# Shaping a minibinder for a Mesorhizobium nuclear transport factor 2 family protein

The binder covers a stretch of β-strands, with a neighboring helix and loops, on a nuclear transport factor 2 family protein from Mesorhizobium. This surface mixes aromatic and aliphatic side chains with polar groups and accessible backbone.

Target sequence: MENLQRKLHMTPQECSRIVKLLEAARINDWDRFKALSDGDFANDQSMREQFDGSRLIIDYDRINLEQQFGFGVNSDGFRLITGRLVPRDDQRQHVILTIYSKNLNDGTFISVWTFHEDLDVSSI

Starting binder, a helical protein of 68 residues: MSKFEEKLEKLIKSFFPNFDKEDLKKIMDMIYDFIQTDEYFSNLFEGIEISKEDFLEIADEIIDELYQ

Here is the predicted structure of the unmutated complex.
Amino acid sequence: MENLQRKLHMTPQECSRIVKLLEAARINDWDRFKALSDGDFANDQSMREQFDGSRLIIDYDRINLEQQFGFGVNSDGFRLITGRLVPRDDQRQHVILTIYSKNLNDGTFISVWTFHEDLDVSSI
Amino acid sequence: MSKFEEKLEKLIKSFFPNFDKEDLKKIMDMIYDFIQTDEYFSNLFEGIEISKEDFLEIADEIIDELYQ
Repeated sequence: MENLQRKLHMTPQECSRIVKLLEAARINDWDRFKALSDGDFANDQSMREQFDGSRLIIDYDRINLEQQFGFGVNSDGFRLITGRLVPRDDQRQHVILTIYSKNLNDGTFISVWTFHEDLDVSSI
Repeated sequence: MSKFEEKLEKLIKSFFPNFDKEDLKKIMDMIYDFIQTDEYFSNLFEGIEISKEDFLEIADEIIDELYQ
């Protein structure tokens, strides 16, 4: 019973899009990665640099959406989904994928916001 | 600079390259709501109590400096 409720944290549409985004990163397909974001990138070059750096860090064999992704909900019911992805090199920071999800009447609008190494706040 | 301000500055800098100034300020307004409900952001700012007004004031100062 509890497993069904945990599986409903992200919608099937959100999960499917995330899998496709990560596969595009795995095979170095920037055009596909960009096309999978419903929101335009205000700075394509900046997002491309994040894509180029982050995709090389991730251990794609250890991706686990249930364990690595969580989300928050704002007052409008829109979601901020944050994945904290395990690196291939244990000494590197995790990679953060931040996605904004708006549930609309005719579908889900999914926009990629950031794709970068986790913040180093250990010394603060 | 407080621990909160340092963490907020790091967060804003991770978003900064991807957005223009106006959009980033709107994003920070939304992120305050997510701090209460999202595990990643809640953990980033754990143990810190701040009003939305104070959060946005500090965020706006950081953003304005970054876009000068």

All structures and outcomes here come from computational predictions of the interface, not from measurements. Each step is compared with the working design, the best so far. Replacements are always in the binder, and act together when joined by a plus sign.

## The first two helices and their loops

Should Leu11Pro + Phe34Trp be adopted, the target is predicted to be held far more weakly. No reliable pose emerges, so only the old contacts are known: Leu11 rests on target Leu119, and Phe34 spreads over target Gly72, Val73, Asn74, Phe78, Arg79, Leu80 and Tyr100. Proline may distort the first helix, and tryptophan may be too bulky.

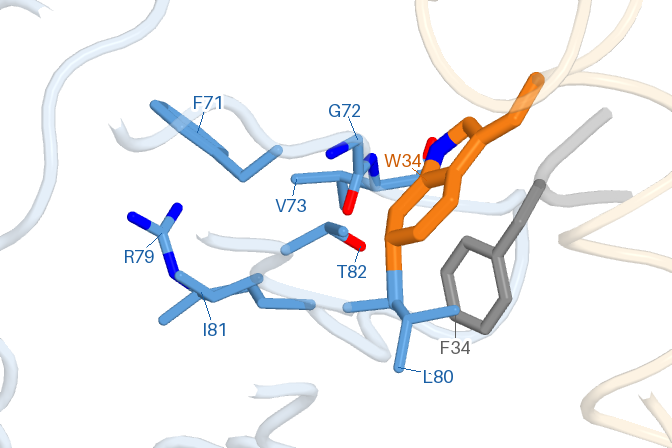
Phe34Trp near target Gly72, Val73, Arg79 and Leu80, with the old side chain gray, the new one orange and target residues blue. Only one of the repeated predictions is pictured each time, with dashes for its possible hydrogen bonds; the text follows the consensus of the predictions, so the two can differ.

Due to Leu11Glu + Phe34Ile, the modelled interaction is severely undermined, and the binder's placement is again uncertain. Glutamate brings charge to a hydrophobic contact with target Leu119, while isoleucine lacks the broad ring that covers the strands.

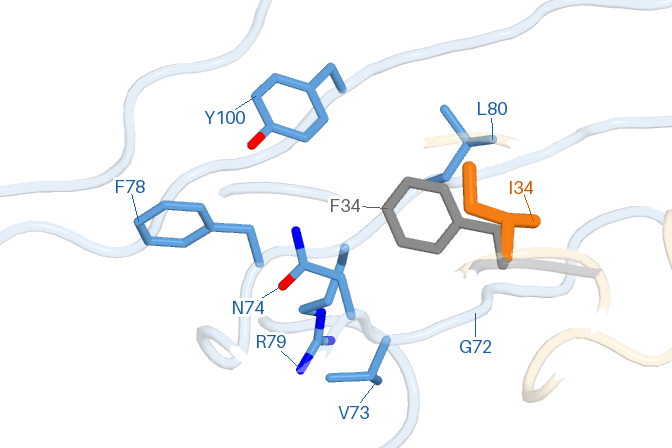
Phe34Ile, overlaid on the earlier pose, near target Gly72, Phe78, Leu80 and Tyr100.

For binding the target, Ser14Asn + Phe19Glu is predicted to be highly unfavorable, with no dependable pose. In the working design, Ser14 touches target His116 and Phe19 lies against target Trp113. Trading that aromatic pairing for a charge is a plausible cause.

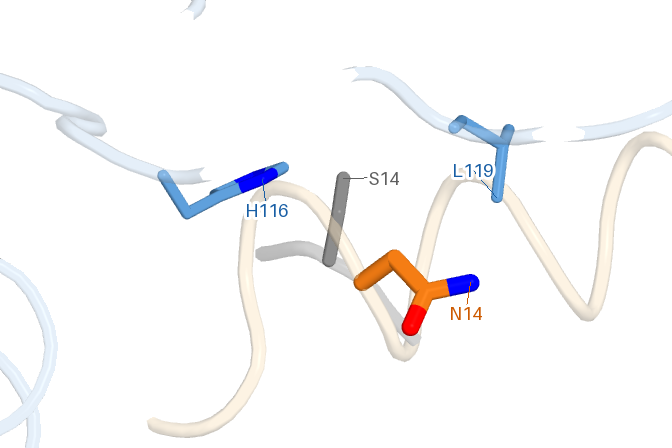
Ser14Asn beside target His116 and Leu119.

The computed verdict on Glu6Lys + Asp38Val is greatly reduced binding, without a trustworthy pose. Glu6 normally touches target Ile124, while Asp38 sits by target Phe71 and hydrogen-bonds to the backbone of target Gly72. Valine's side chain cannot hydrogen-bond, though the charge reversal at position 6 may also matter.

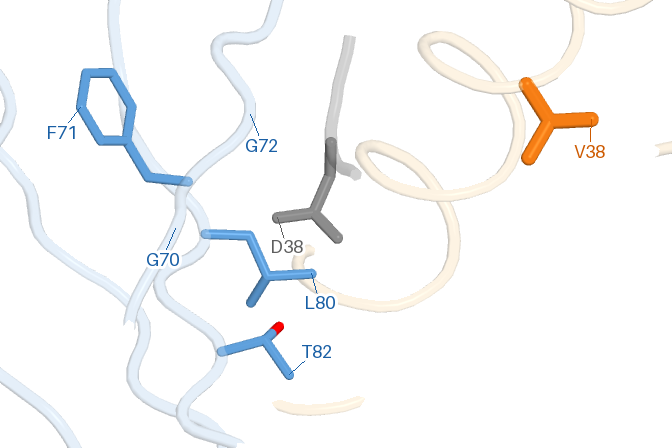
Asp38Val, overlaid on the earlier pose, near target Phe71, Gly72 and Thr82.

Should Pro17His + Phe19Tyr be adopted, the target is expected to be held about equally tightly. Pro17's backbone hydrogen bonds to target Asn43 and Ser46 give way to a glancing contact with the serine. Tyr19 trades packing on target Trp113 for a hydrogen bond to its backbone and contact with target Ala42. Gains and losses may cancel, and the starting binder remains the working design.

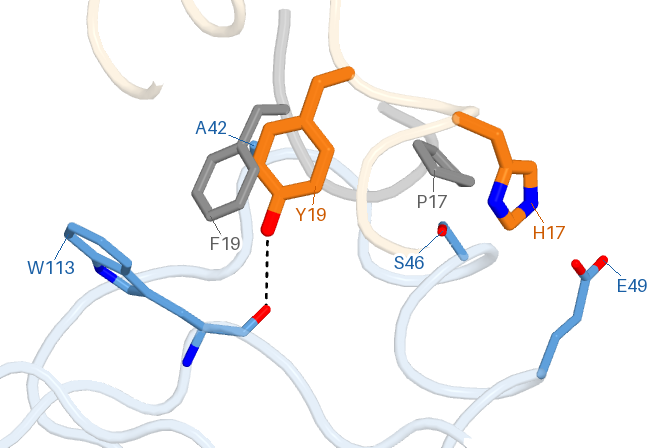
Pro17His + Phe19Tyr among target Ala42, Ser46 and Trp113.

## The third helix and the face of the strands

Due to Leu11Gln + Phe41Ile, the predicted interaction is badly undermined. Polar Gln11 loses its hold on target Leu119, and Ile41 only grazes target Leu80, where phenylalanine packed. Binder Lys10 reaches target Leu119 instead, apparently without making up the loss.

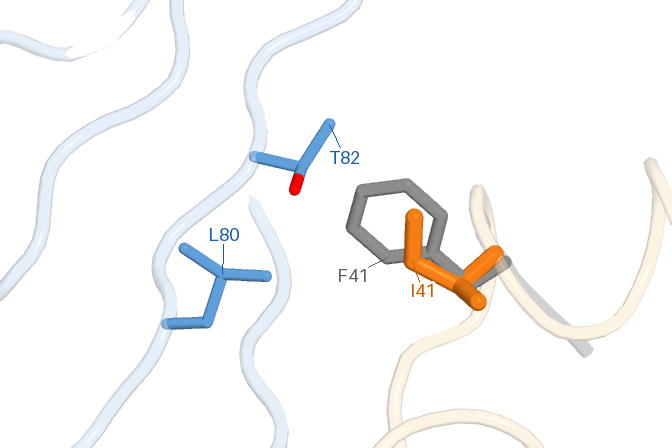
Phe41Ile beside target Leu80 and Thr82.

Asp33Ser + Tyr40Met is computed to be unfavorable. Ser33 adds a hydrogen bond to target Asn74. Met40 still covers target Thr82 and Ile96 but, lacking tyrosine's hydroxyl, loses the bond to target Asp118. Binder Thr37 also loses its bond to the backbone of target Val73, so the losses seem to outweigh the gain.

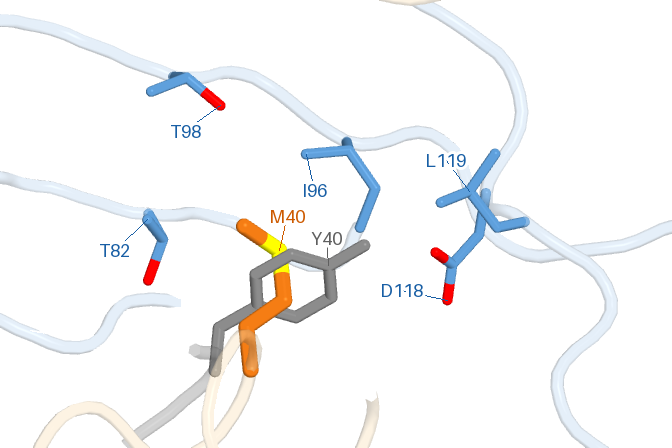
Tyr40Met near target Thr82, Ile96 and Asp118.

The predicted verdict on Ser14Pro + Leu44Ile is improved binding. Pro14 keeps serine's contact with target His116, reaches target Leu119 and makes a backbone hydrogen bond to target Gln50. Ile44 leaves target Val121, which binder Lys10 now touches. Proline's compact ring may suit this niche, although the pair's effects cannot be separated. Both replacements enter the working design.

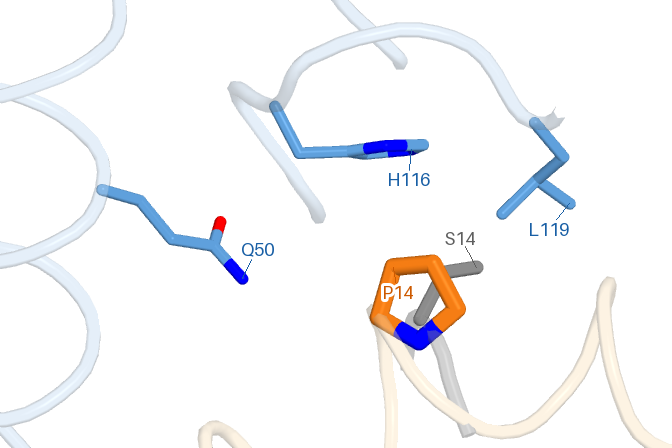
Ser14Pro among target Gln50, His116 and Leu119.

## Contacts on both sides of the interface

Should Phe15His + Phe41Tyr be adopted, the modelled hold on the target becomes much weaker. His15 keeps target Thr114 but loses target Trp113, while Tyr41 still rests on target Leu80. Both replacements add polarity at hydrophobic contacts, which may be costly.

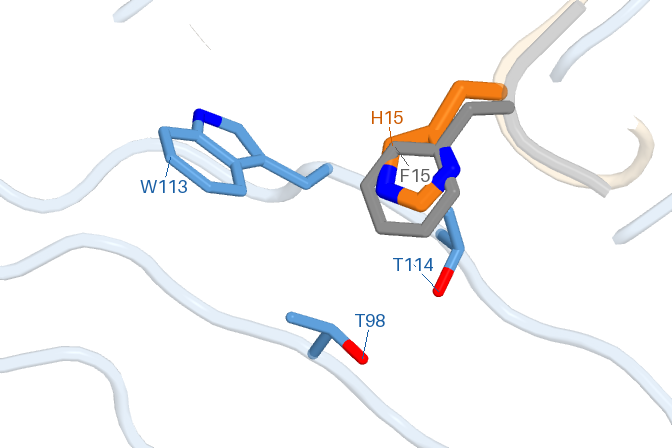
Phe15His beside target Trp113 and Thr114.

Due to Glu6Arg + Pro14Ala, the computed interaction is sharply undermined. Arg6 touches target Ile124 as glutamate did. Ala14 keeps target Gln50 and His116 but falls short of target Leu119, and binder Lys10 leaves target Val121. This suggests that proline's extra carbons are useful, though a cost from arginine remains possible.

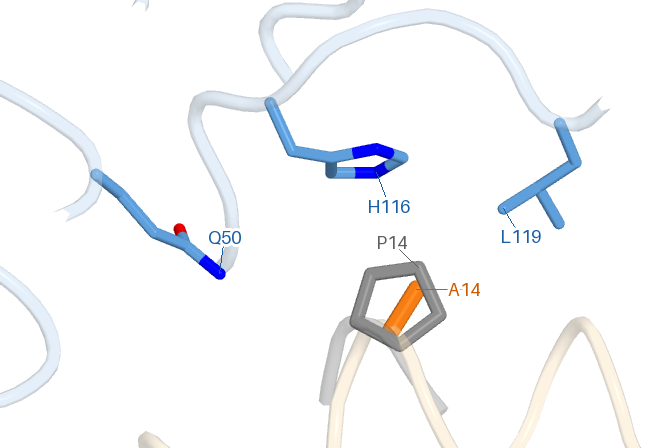
Pro14Ala among target Gln50, His116 and Leu119.

Thr37Trp + Asp38Leu is predicted to be very unfavorable, and the complex cannot be placed with confidence. The old residues hydrogen-bond to the backbone of target Val73 and Gly72, with Asp38 also bonding to target Thr82. Bulky hydrophobic side chains probably fit this polar strand edge poorly.

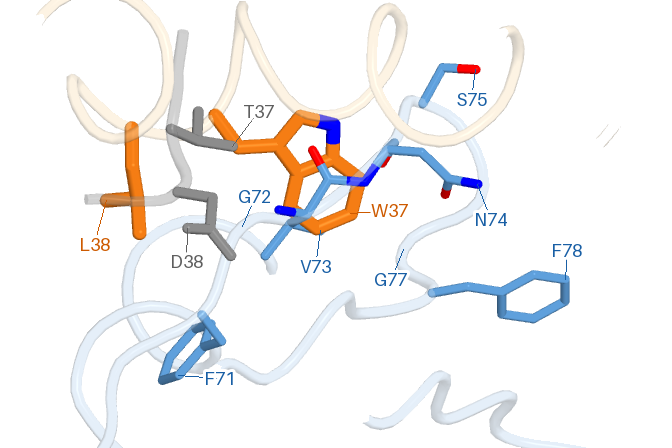
Thr37Trp + Asp38Leu, overlaid on the earlier pose, along target Phe71, Gly72, Val73 and Asn74.

The modelled verdict on Glu6Tyr + Phe41Pro is much reduced binding, with no clear pose. The old residues touch target Ile124 and Leu80, respectively. Proline lacks a backbone amide hydrogen, so it may disrupt the third helix as well as remove a contact.

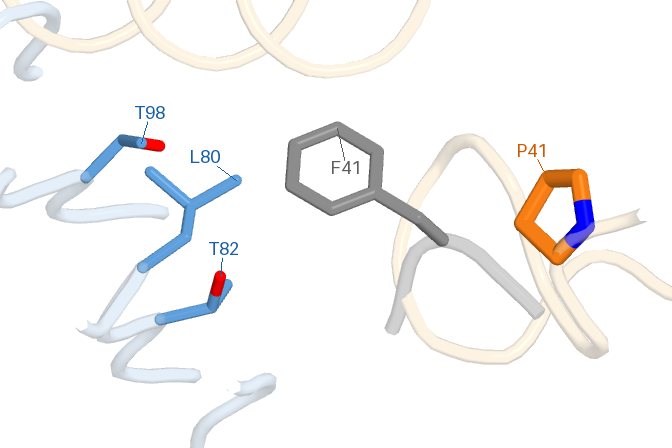
Phe41Pro, overlaid on the earlier pose, near target Leu80, Thr82 and Thr98.

Should Pro14Tyr + Met30Ile be adopted, the target is expected to be held far more weakly. Ile30 keeps methionine's partners, target Tyr100 and Trp113. Tyr14 extends to target Ile96 and Thr114 but forfeits the bond to target Gln50, and binder Thr37 and Asp38 each lose a hydrogen bond. The large ring may shift the binder, so wider contact need not mean a better fit.

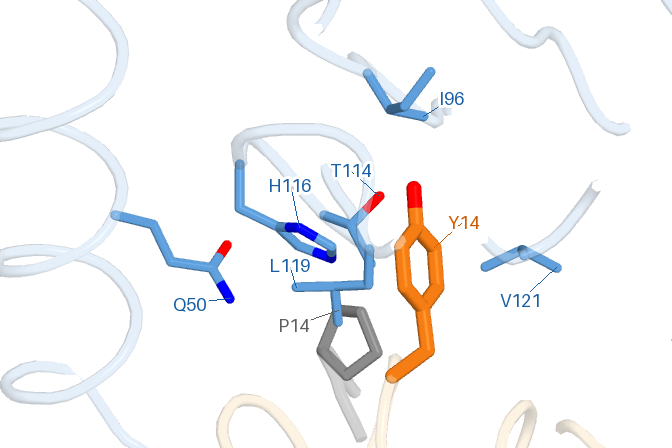
Pro14Tyr near target Gln50, Ile96, Thr114, His116 and Leu119.

Due to Phe19Trp + Phe34Gln, the predicted interaction is undermined. Trp19 stays on target Trp113, bonds to its backbone and reaches the target's Phe41. Gln34, however, retains only target Gly72 and Leu80 from phenylalanine's broad footprint, which is the likelier source of the loss.

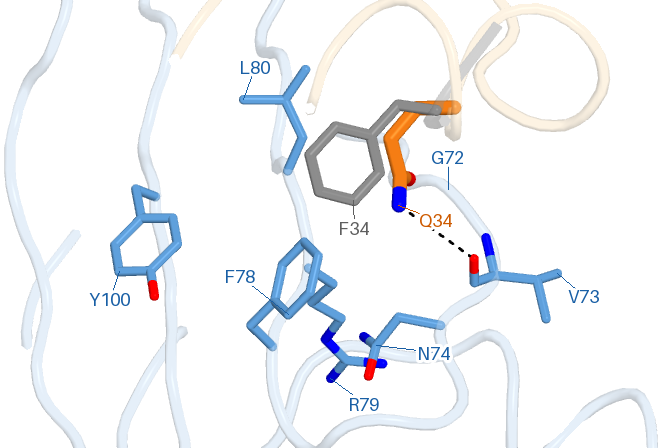
Phe34Gln near target Gly72, Asn74, Leu80 and Tyr100.

## Around target Leu80 and Gln50

Phe41Leu + Leu56Val is computed to be favorable. Leu41 only brushes target Leu80, where phenylalanine packed, and position 56 has no lasting target contact before or after. Binder Phe34 regains target Phe78, and binder Tyr40 again packs against target Asp118. The binder may settle differently, but the replaced residues' own contacts do not explain the gain. Both are carried forward.

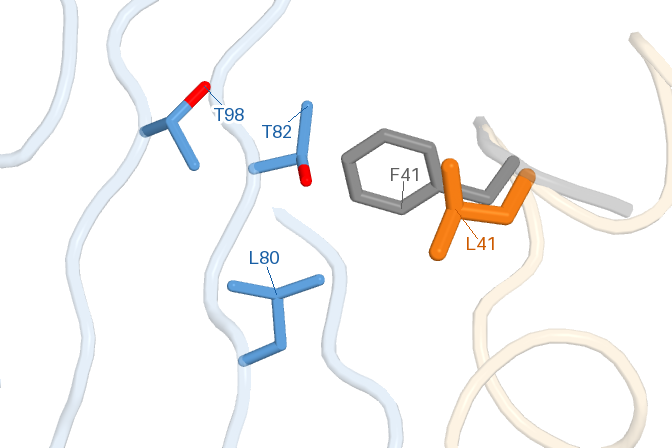
Phe41Leu near target Leu80, Thr82 and Thr98.

The predicted verdict on Lys10Tyr + Phe34Ile is reduced binding. Tyr10 swaps target Val121 for Leu119, while binder Glu6, Lys7 and Leu11 each lose a contact. Ile34 reaches only target Gly72, Asn74 and Leu80, again suggesting that the ring matters. Since isoleucine allows a pose here, it probably does not alone explain the earlier collapse alongside Leu11Glu.

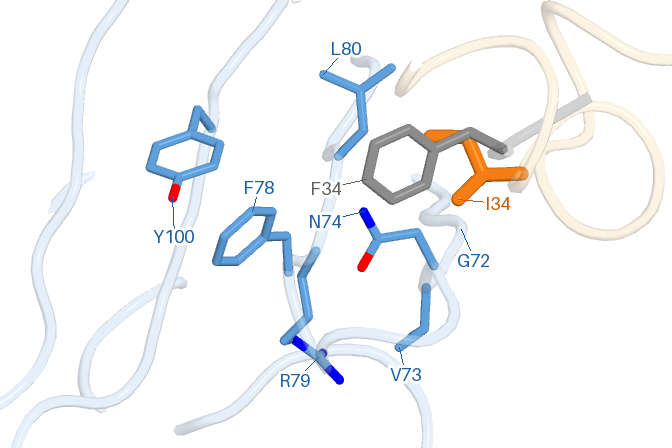
Phe34Ile near target Gly72, Asn74, Phe78, Leu80 and Tyr100.

Should Pro17Lys + Asp38Ser be adopted, the target is predicted to be held more tightly. Lys17 keeps the backbone bond to target Asn43 but not to Ser46. Ser38 gives up aspartate's bond to target Gly72 and only skims the strand. Meanwhile, binder Pro14 gains target Thr114, and binder Asn18 bonds to the backbone of target Met47. The benefit may therefore be indirect, and both replacements join the working design.

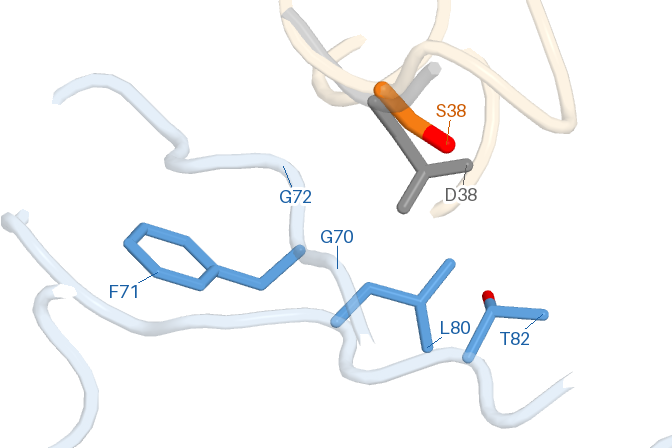
Asp38Ser near target Phe71, Gly72 and Thr82.

Due to Pro14Tyr + Asn18Leu, the modelled interaction is heavily undermined. Tyr14 retains only target Leu119. Leu18 lies against target Ser46, Gln50 and Thr114 but loses asparagine's hydrogen bonds to target Ser46 and Gln50 and to the backbone of target Met47 and Trp113. Covering polar groups without pairing them is probably costly.

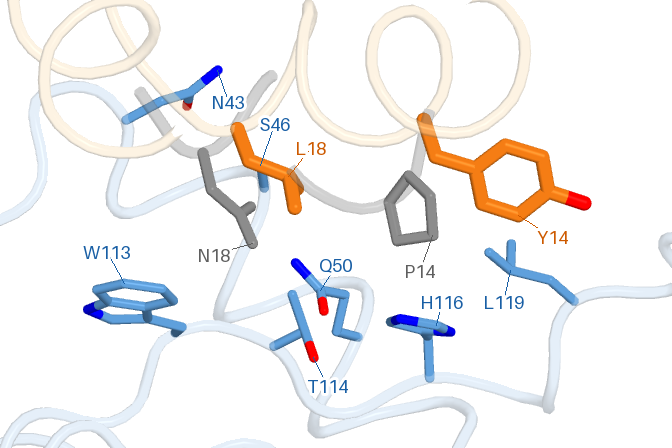
Pro14Tyr + Asn18Leu among target Ser46, Gln50, Trp113, His116 and Leu119.

## The interface as a whole

The best design carries Ser14Pro + Pro17Lys + Asp38Ser + Phe41Leu + Leu44Ile + Leu56Val. It is predicted to bind far better than the starting binder, with a confidently modelled interface.

Final binder: MSKFEEKLEKLIKPFFKNFDKEDLKKIMDMIYDFIQTSEYLSNIFEGIEISKEDFVEIADEIIDELYQ

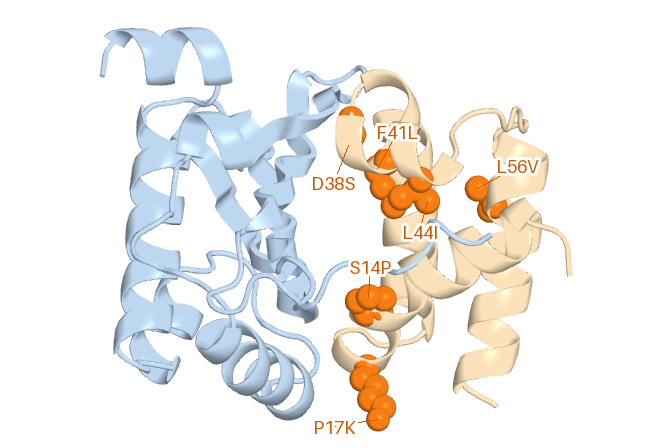
The final complex, with the target pale blue, the binder pale orange and side chains that differ from the start as orange spheres.

Because every step changes a pair of residues, preferences at single positions are inferences. The predictions favor a hydrophobic framework: binder Phe34 across the strands around target Leu80, Leu11 on target Leu119, and Phe15 with an aromatic residue at position 19 against target Trp113. Position 14 does best with compact proline between target Gln50, His116 and Leu119.

They also favor well-placed hydrogen bonds: binder Asn18 by target Ser46 and Gln50, Thr37 at the backbone of target Val73, and Tyr40 with target Asp118. Position 38 appears to suit a small polar side chain, and position 41 accepts leucine despite little direct contact.

The predictions argue against polar residues at binder positions 11 and 15, charge at 19, proline at 11 or 41, tyrosine at 14, hydrophobic side chains at 18, 37 or 38, and giving up the phenylalanine at 34.